# Editing a minibinder against an Ancylostoma cystatin domain protein

The target is a cystatin domain protein from Ancylostoma.

Target sequence: MPGGIMIQDPNNPEYMIKAWKAAKKVESNGDYLMIPLKVMKAQSQVVAGMKYILEGSITPAIMATHCRKKHGGSRALYSVVIWEKPWQNFEEYTVTKIRDIAVGK

Starting binder: MSIEEAFEKYPKITSKEDIEEFAKAVGLNLEGEEELLEDLSKNKTDLFYLIQLHIVKLNGLEEEYEEIKNLISPKILKKAEKIIKENQ

All structures and binding effects described here are computed predictions, not measurements.

## Leu61Gln

The Leu61Gln mutant is built from the starting design, our first template, and is predicted to bind neither more nor less strongly. Leucine in this binder loop rests against target His71, while the polar glutamine only grazes it, Thr59, Pro60 and Ala61. The leucine contact apparently contributes little, and the template stays.

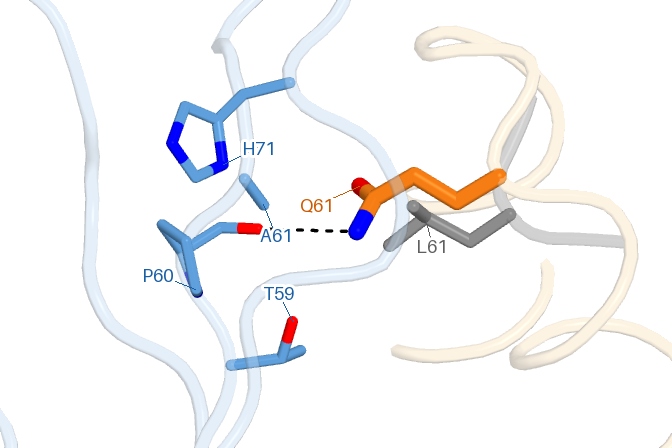
Leu61Gln near target Thr59, Pro60, Ala61 and His71, with the old side chain gray, the new one orange and target residues blue. The close-ups each come from a single predicted structure, whose polar contacts are dashed; the discussion ignores those that don't recur across predictions.

## Leu58Met

Per the model, Leu58Met probably leaves recognition intact. Leucine, in binder helix 4, packs against Ala64 in a target loop. The more flexible methionine merely brushes Met63, Ala64 and Lys69, and is not adopted.

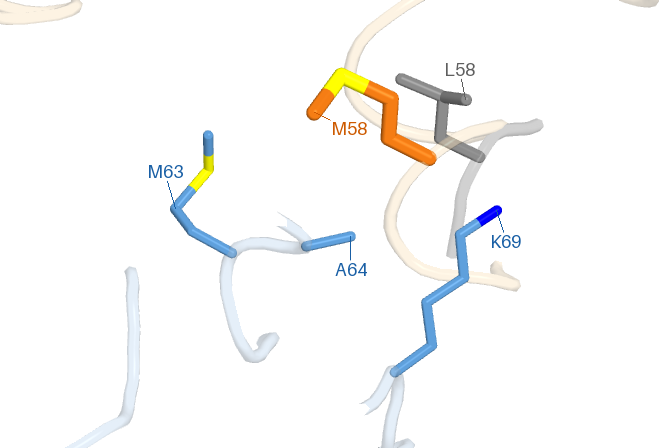
Leu58Met beside target Met63, Ala64 and Lys69.

## Tyr49Ile

The Tyr49Ile mutant shows poorer predicted binding and is dropped. Tyrosine on helix 4 hydrogen-bonds to target Asn11, whereas the mutant cannot be placed reliably on the target. Isoleucine probably lacks the reach and polar group this site favors.

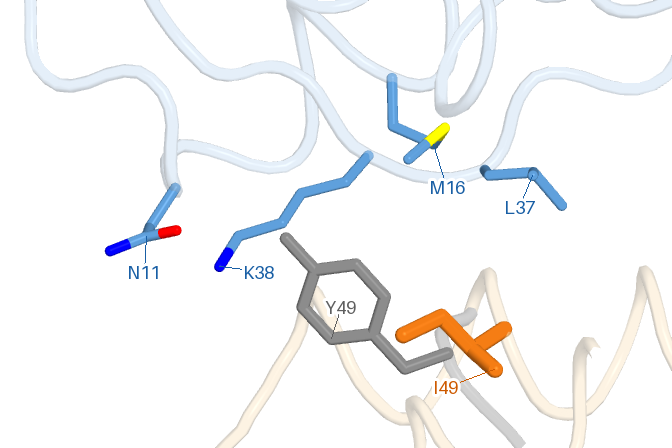
Tyr49Ile with target Asn11, Met16, Leu37 and Lys38.

## Glu67Lys

Glu67Lys yields a weaker predicted binder, so the template stands. Glutamate on helix 5 forms a salt bridge with target Arg75. Lysine reverses the charge, plausibly turning attraction into repulsion, though the mutant's position is too uncertain to confirm this.

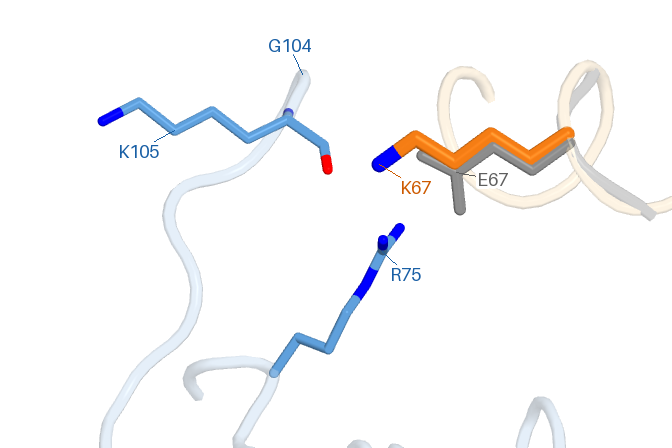
Glu67Lys laid onto the earlier pose, near target Arg75, Gly104 and Lys105.

## Phe7Ile

According to the model, Phe7Ile probably enhances recognition. Both side chains pack from helix 1 against target Trp20, but now binder Tyr10 also meets target Ile17, and binder Phe48 meets Met16. The smaller isoleucine may let its neighbors settle against this hydrophobic target helix. The mutant becomes the template.

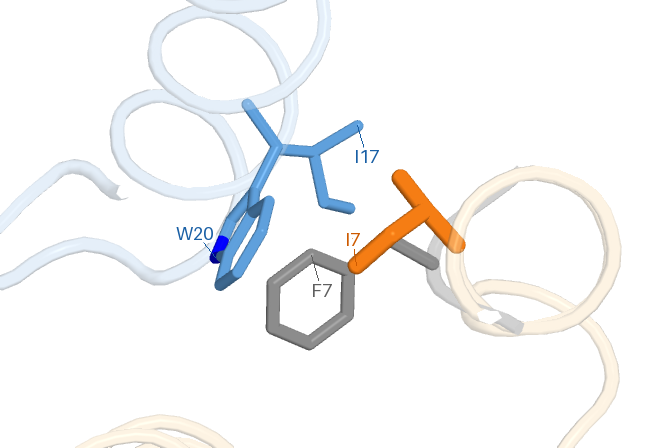
Phe7Ile against target Ile17 and Trp20.

## Asn59Gln

The Asn59Gln mutant shows weaker computed binding and is set aside. Both amides, on helix 4, pack against target Ala61 and Ile62 and hydrogen-bond to the Ile62 backbone. Binder Gln52 loses touch with target Met16, but the contacts offer no clear explanation.

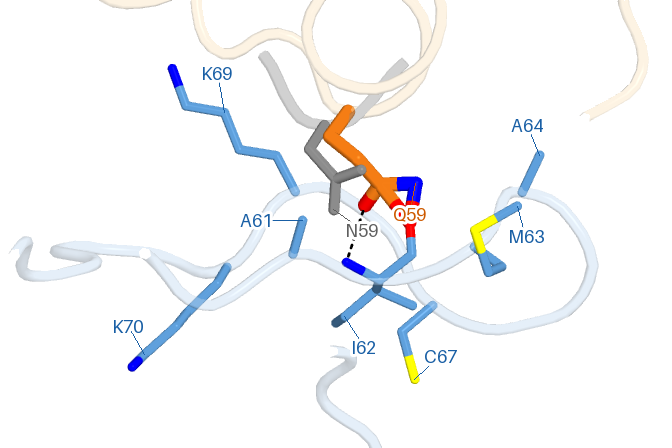
Asn59Gln beside target Ala61, Ile62, Met63 and Ala64.

## Ile55Ala

Built on the same template, Ile55Ala is predicted to be the weaker binder and is discarded. Isoleucine on helix 4 covers Ile35 on a target strand. With alanine, no dependable binding arrangement emerges, perhaps because a methyl group leaves a gap in the hydrophobic packing.

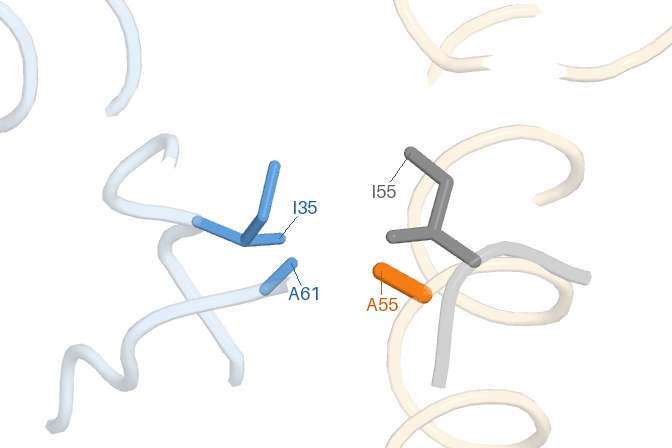
Ile55Ala near target Ile35 and Ala61.

## Leu61Phe

The model suggests that Leu61Phe improves recognition. Leucine only skims target Thr59, Pro60 and His71, while phenylalanine packs against Leu37, Thr59, Gly72 and Arg75. Its broad ring seems to fill space that leucine leaves open. Binder Thr45 and Tyr49 also gain target Pro13, although binder Asn59 lets go of Ile62. Phe61 joins the template.

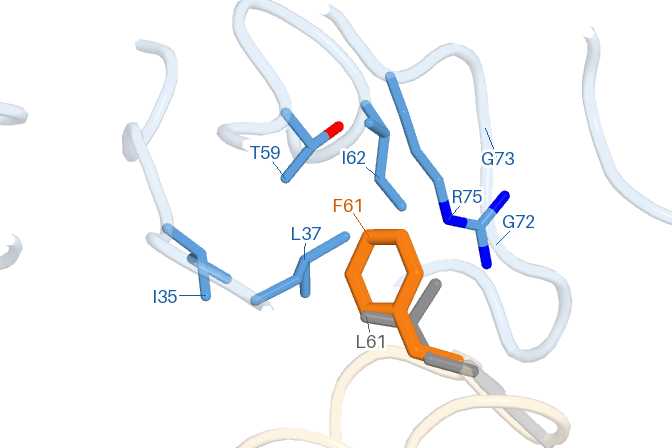
Leu61Phe among target Leu37, Thr59, Gly72 and Arg75, with the old binder laid onto the new pose.

## Tyr10Gln

The Tyr10Gln mutant shows much poorer predicted binding and is dropped. Tyrosine on helix 1 lies against target Ile17; glutamine meets Trp20 instead, and the binder shifts. Binder Ile3 and Gln52 lose their Trp20 contacts, and Tyr49 leaves target Pro13. A flexible polar amide may be ill suited to these hydrophobic surroundings.

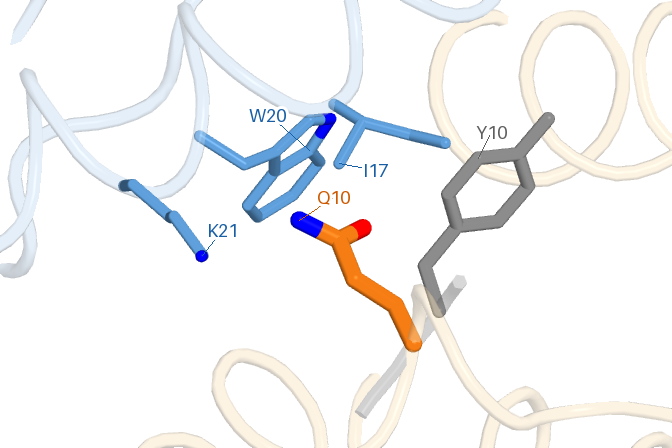
Tyr10Gln near target Ile17, Trp20 and Lys21, with the old binder laid onto the new pose.

## Phe61Met

Phe61Met gives a weaker binder in the prediction, so phenylalanine stays. Methionine keeps target Thr59 but loses Leu37, Gly72 and Arg75. The binder moves, with its Asn59 regaining target Ile62 while Thr45 and Tyr49 leave Pro13. A slender hydrophobic chain apparently cannot replace a flat ring.

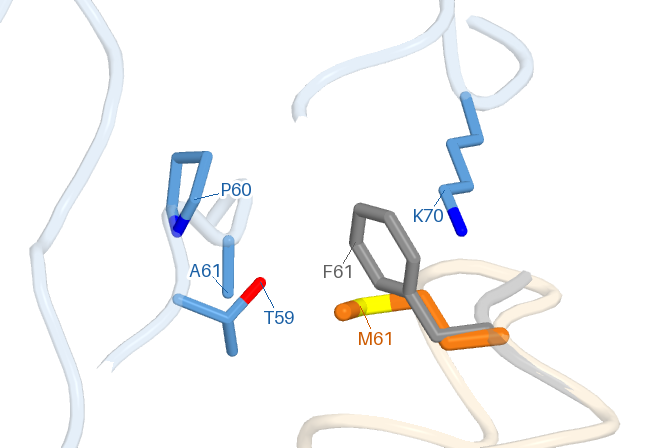
Phe61Met near target Thr59, Pro60, Ala61 and Lys70, with the old binder laid onto the new pose.

## Phe61Val

Per the model, Phe61Val probably impairs recognition severely. Of the ring's target partners, valine retains only Arg75. The binder shifts, and its Glu64 loses target Leu37. Valine is likely too short to span the site, and the template is unchanged.

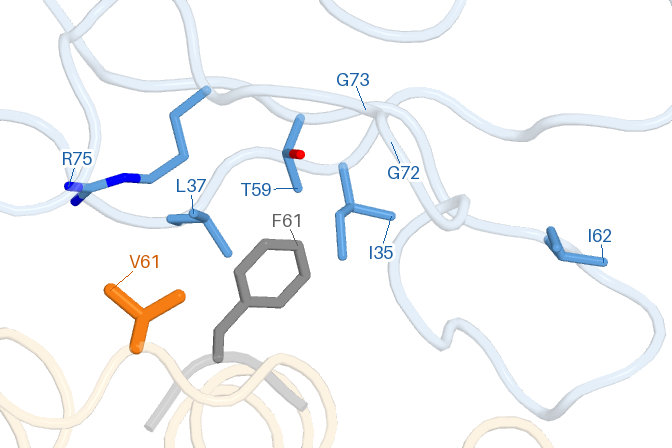
Phe61Val among target Leu37, Thr59, Gly72 and Arg75.

## Leu71Ile

The Leu71Ile mutant shows essentially unchanged predicted binding. Either isomer packs from helix 5 against target Asn11, suggesting that branching matters little here. The template keeps leucine.

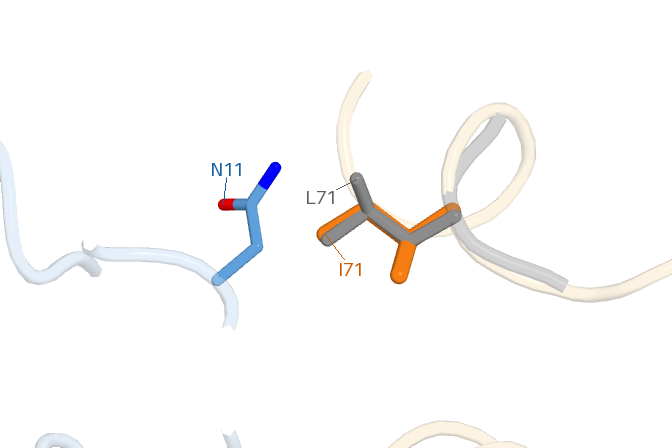
Leu71Ile beside target Asn11.

## Leu58Val/Phe61Leu

The Leu58Val/Phe61Leu mutant is modelled as weaker than the template and is not kept. Binder Leu58, by now resting against target Arg68, becomes a valine that just grazes Ala64. Leucine at 61 trades the ring's packing for glancing contact with target Thr59 and Pro60, and the binder shifts. Losing the ring could explain the decline, given the earlier edits there, but valine's share is unknown.

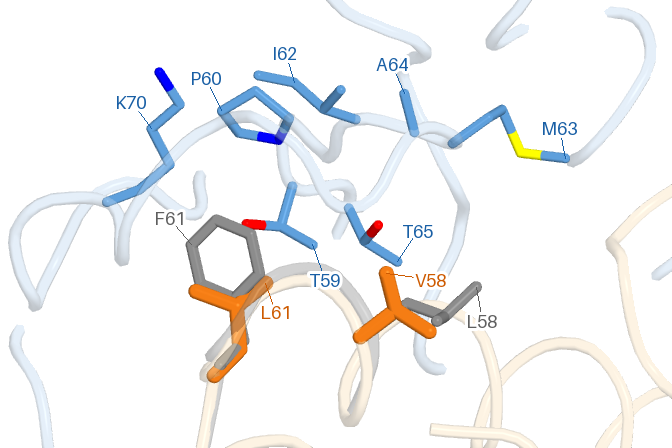
Leu58Val/Phe61Leu near target Thr59, Pro60, Met63 and Ala64, with the old binder laid onto the new pose.

## Tyr10Phe

By the model's account, Tyr10Phe probably preserves recognition. Phenylalanine packs against target Ile17 as tyrosine does, so the hydroxyl looks dispensable. With no clear gain, Tyr10 remains.

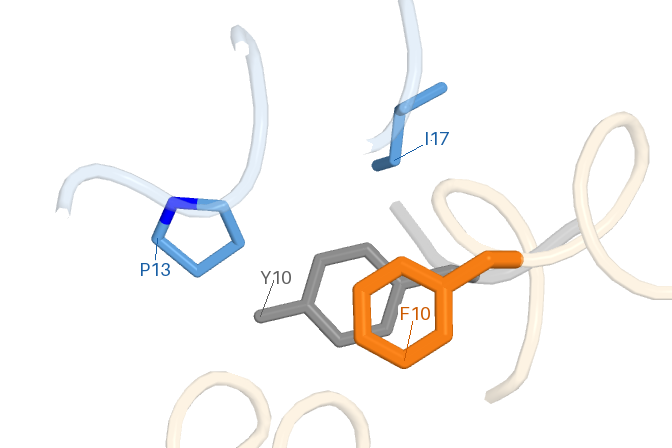
Tyr10Phe beside target Pro13 and Ile17.

## Tyr10Ile

The Tyr10Ile mutant shows about the same computed binding and is not adopted. Isoleucine gives up target Ile17 and finds no stable partner, while binder Glu4 and Glu8 pick up contacts nearby. Losing Ile17 alone therefore seems insufficient to explain the glutamine result; hydrophobic character at this position may matter more.

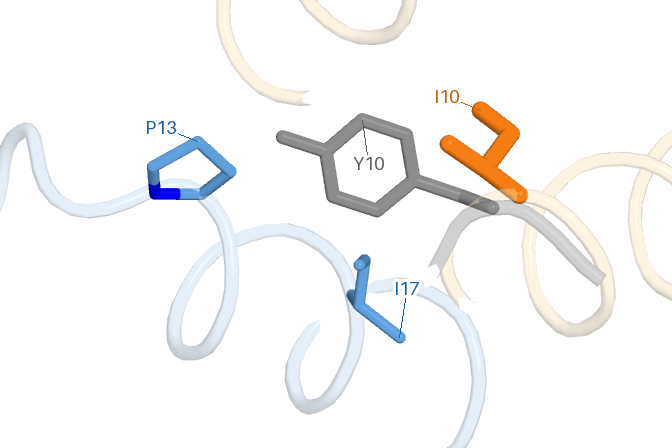
Tyr10Ile near target Pro13 and Ile17.

## Tyr49Trp

Made from the template, Tyr49Trp is predicted to be the stronger binder. Tryptophan preserves tyrosine's hydrogen bond to the target Asn11 backbone and its packing against Asn11 and Pro13, and also reaches Met16. The larger ring plausibly buries more hydrophobic surface while still offering a donor. Trp49 is carried forward.

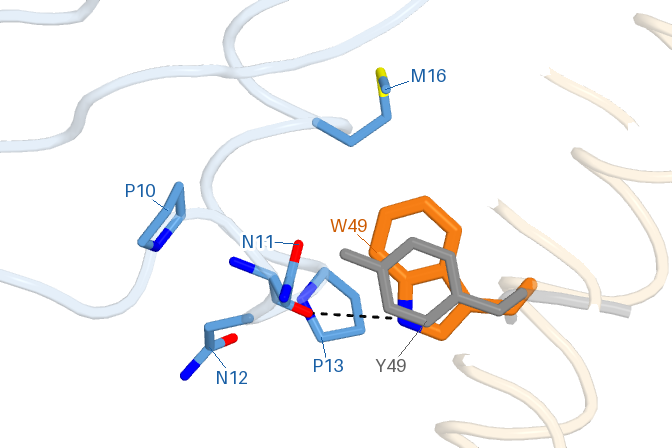
Tyr49Trp against target Asn11, Pro13 and Met16.

## Val56Tyr

The model indicates that Val56Tyr probably impairs recognition. Valine on helix 4 scarcely reaches target Leu37, whereas tyrosine packs against it and hydrogen-bonds to the Pro36 and Leu37 backbone. However, binder Gln52 loses its own Pro36 bond and its Met16 contact, and binder Asn59 leaves Ile35. The ring may displace more useful interactions than it adds, so valine stays.

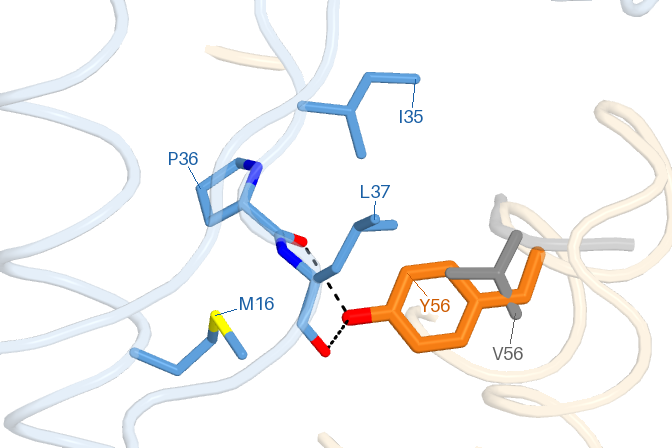
Val56Tyr near target Met16, Ile35, Pro36 and Leu37.

## Glu4Tyr/Phe48Leu

The Glu4Tyr/Phe48Leu mutant shows better predicted binding and becomes the template. Glutamate on helix 1 packs against target Trp20 alone; tyrosine adds Lys24, Leu33 and a hydrogen bond to the Met34 backbone. Leucine on helix 4 keeps phenylalanine's target partners, Pro13, Met16 and Ile17. Elsewhere, binder Val26 and Ile55 gain target Met63, while Ile55 leaves Ile35 and Trp49 loses its hydrogen bond. Tyrosine's mix of ring and hydroxyl looks well suited, but neither edit is tested alone, so neither can take the credit.

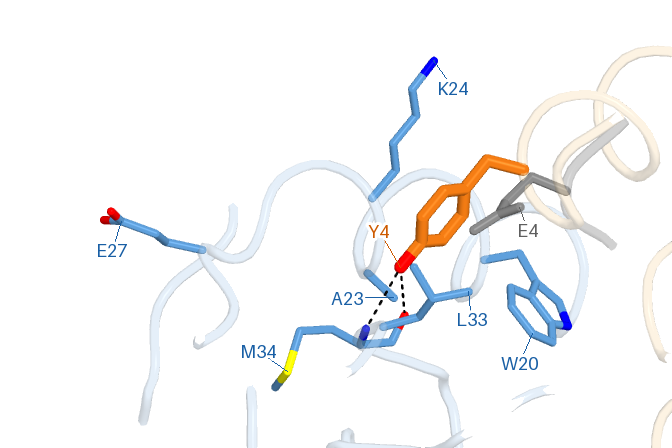
The Glu4Tyr edit beside target Trp20, Lys24, Leu33 and Met34.

## The final design

The best design carries Glu4Tyr/Phe7Ile/Phe48Leu/Tyr49Trp/Leu61Phe. It is predicted to bind far better than the start, with a confidently modelled interface.

Final binder: MSIYEAIEKYPKITSKEDIEEFAKAVGLNLEGEEELLEDLSKNKTDLLWLIQLHIVKLNGFEEEYEEIKNLISPKILKKAEKIIKENQ

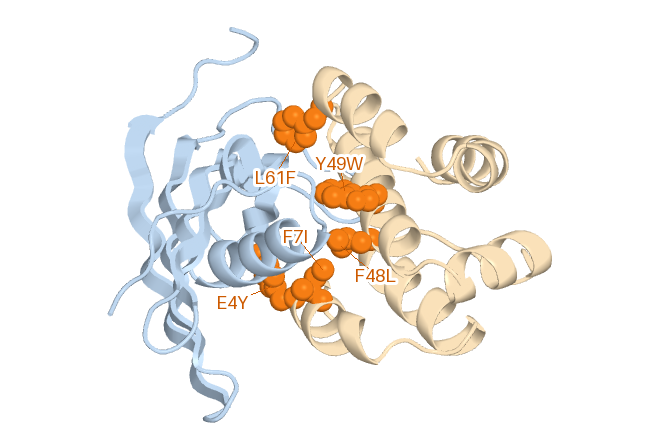
The final complex, with the target pale blue, the binder pale orange and side chains that differ from the start as orange spheres.

## What this target wants

The predictions favor hydrophobic coverage of the target helix bearing Pro13, Met16, Ile17 and Trp20. On the binder, that means isoleucine rather than phenylalanine at 7 and a large aromatic at 49, ideally tryptophan. Tyr4 and Leu48 are favored as a pair, and position 10 accepts tyrosine, phenylalanine or isoleucine.

Across the target's strands and loops, the model prefers phenylalanine at binder position 61, against Leu37, Thr59 and Arg75, and hydrophobic bulk at 55. Binder Gln52 and Asn59 supply hydrogen bonds to the target backbone at Pro36 and Ile62. In the final model, binder Glu64 and Glu67 pair with target Arg75 and Lys38, so acids appear to suit that edge.

The predictions argue against glutamine at binder position 10 and valine at 61 most strongly, and also against other aliphatic side chains at 61, isoleucine at 49, alanine at 55, glutamine at 59 and lysine at 67. Tyrosine at 56 is disfavored too: new contacts may not pay off if they cost a neighbor its own.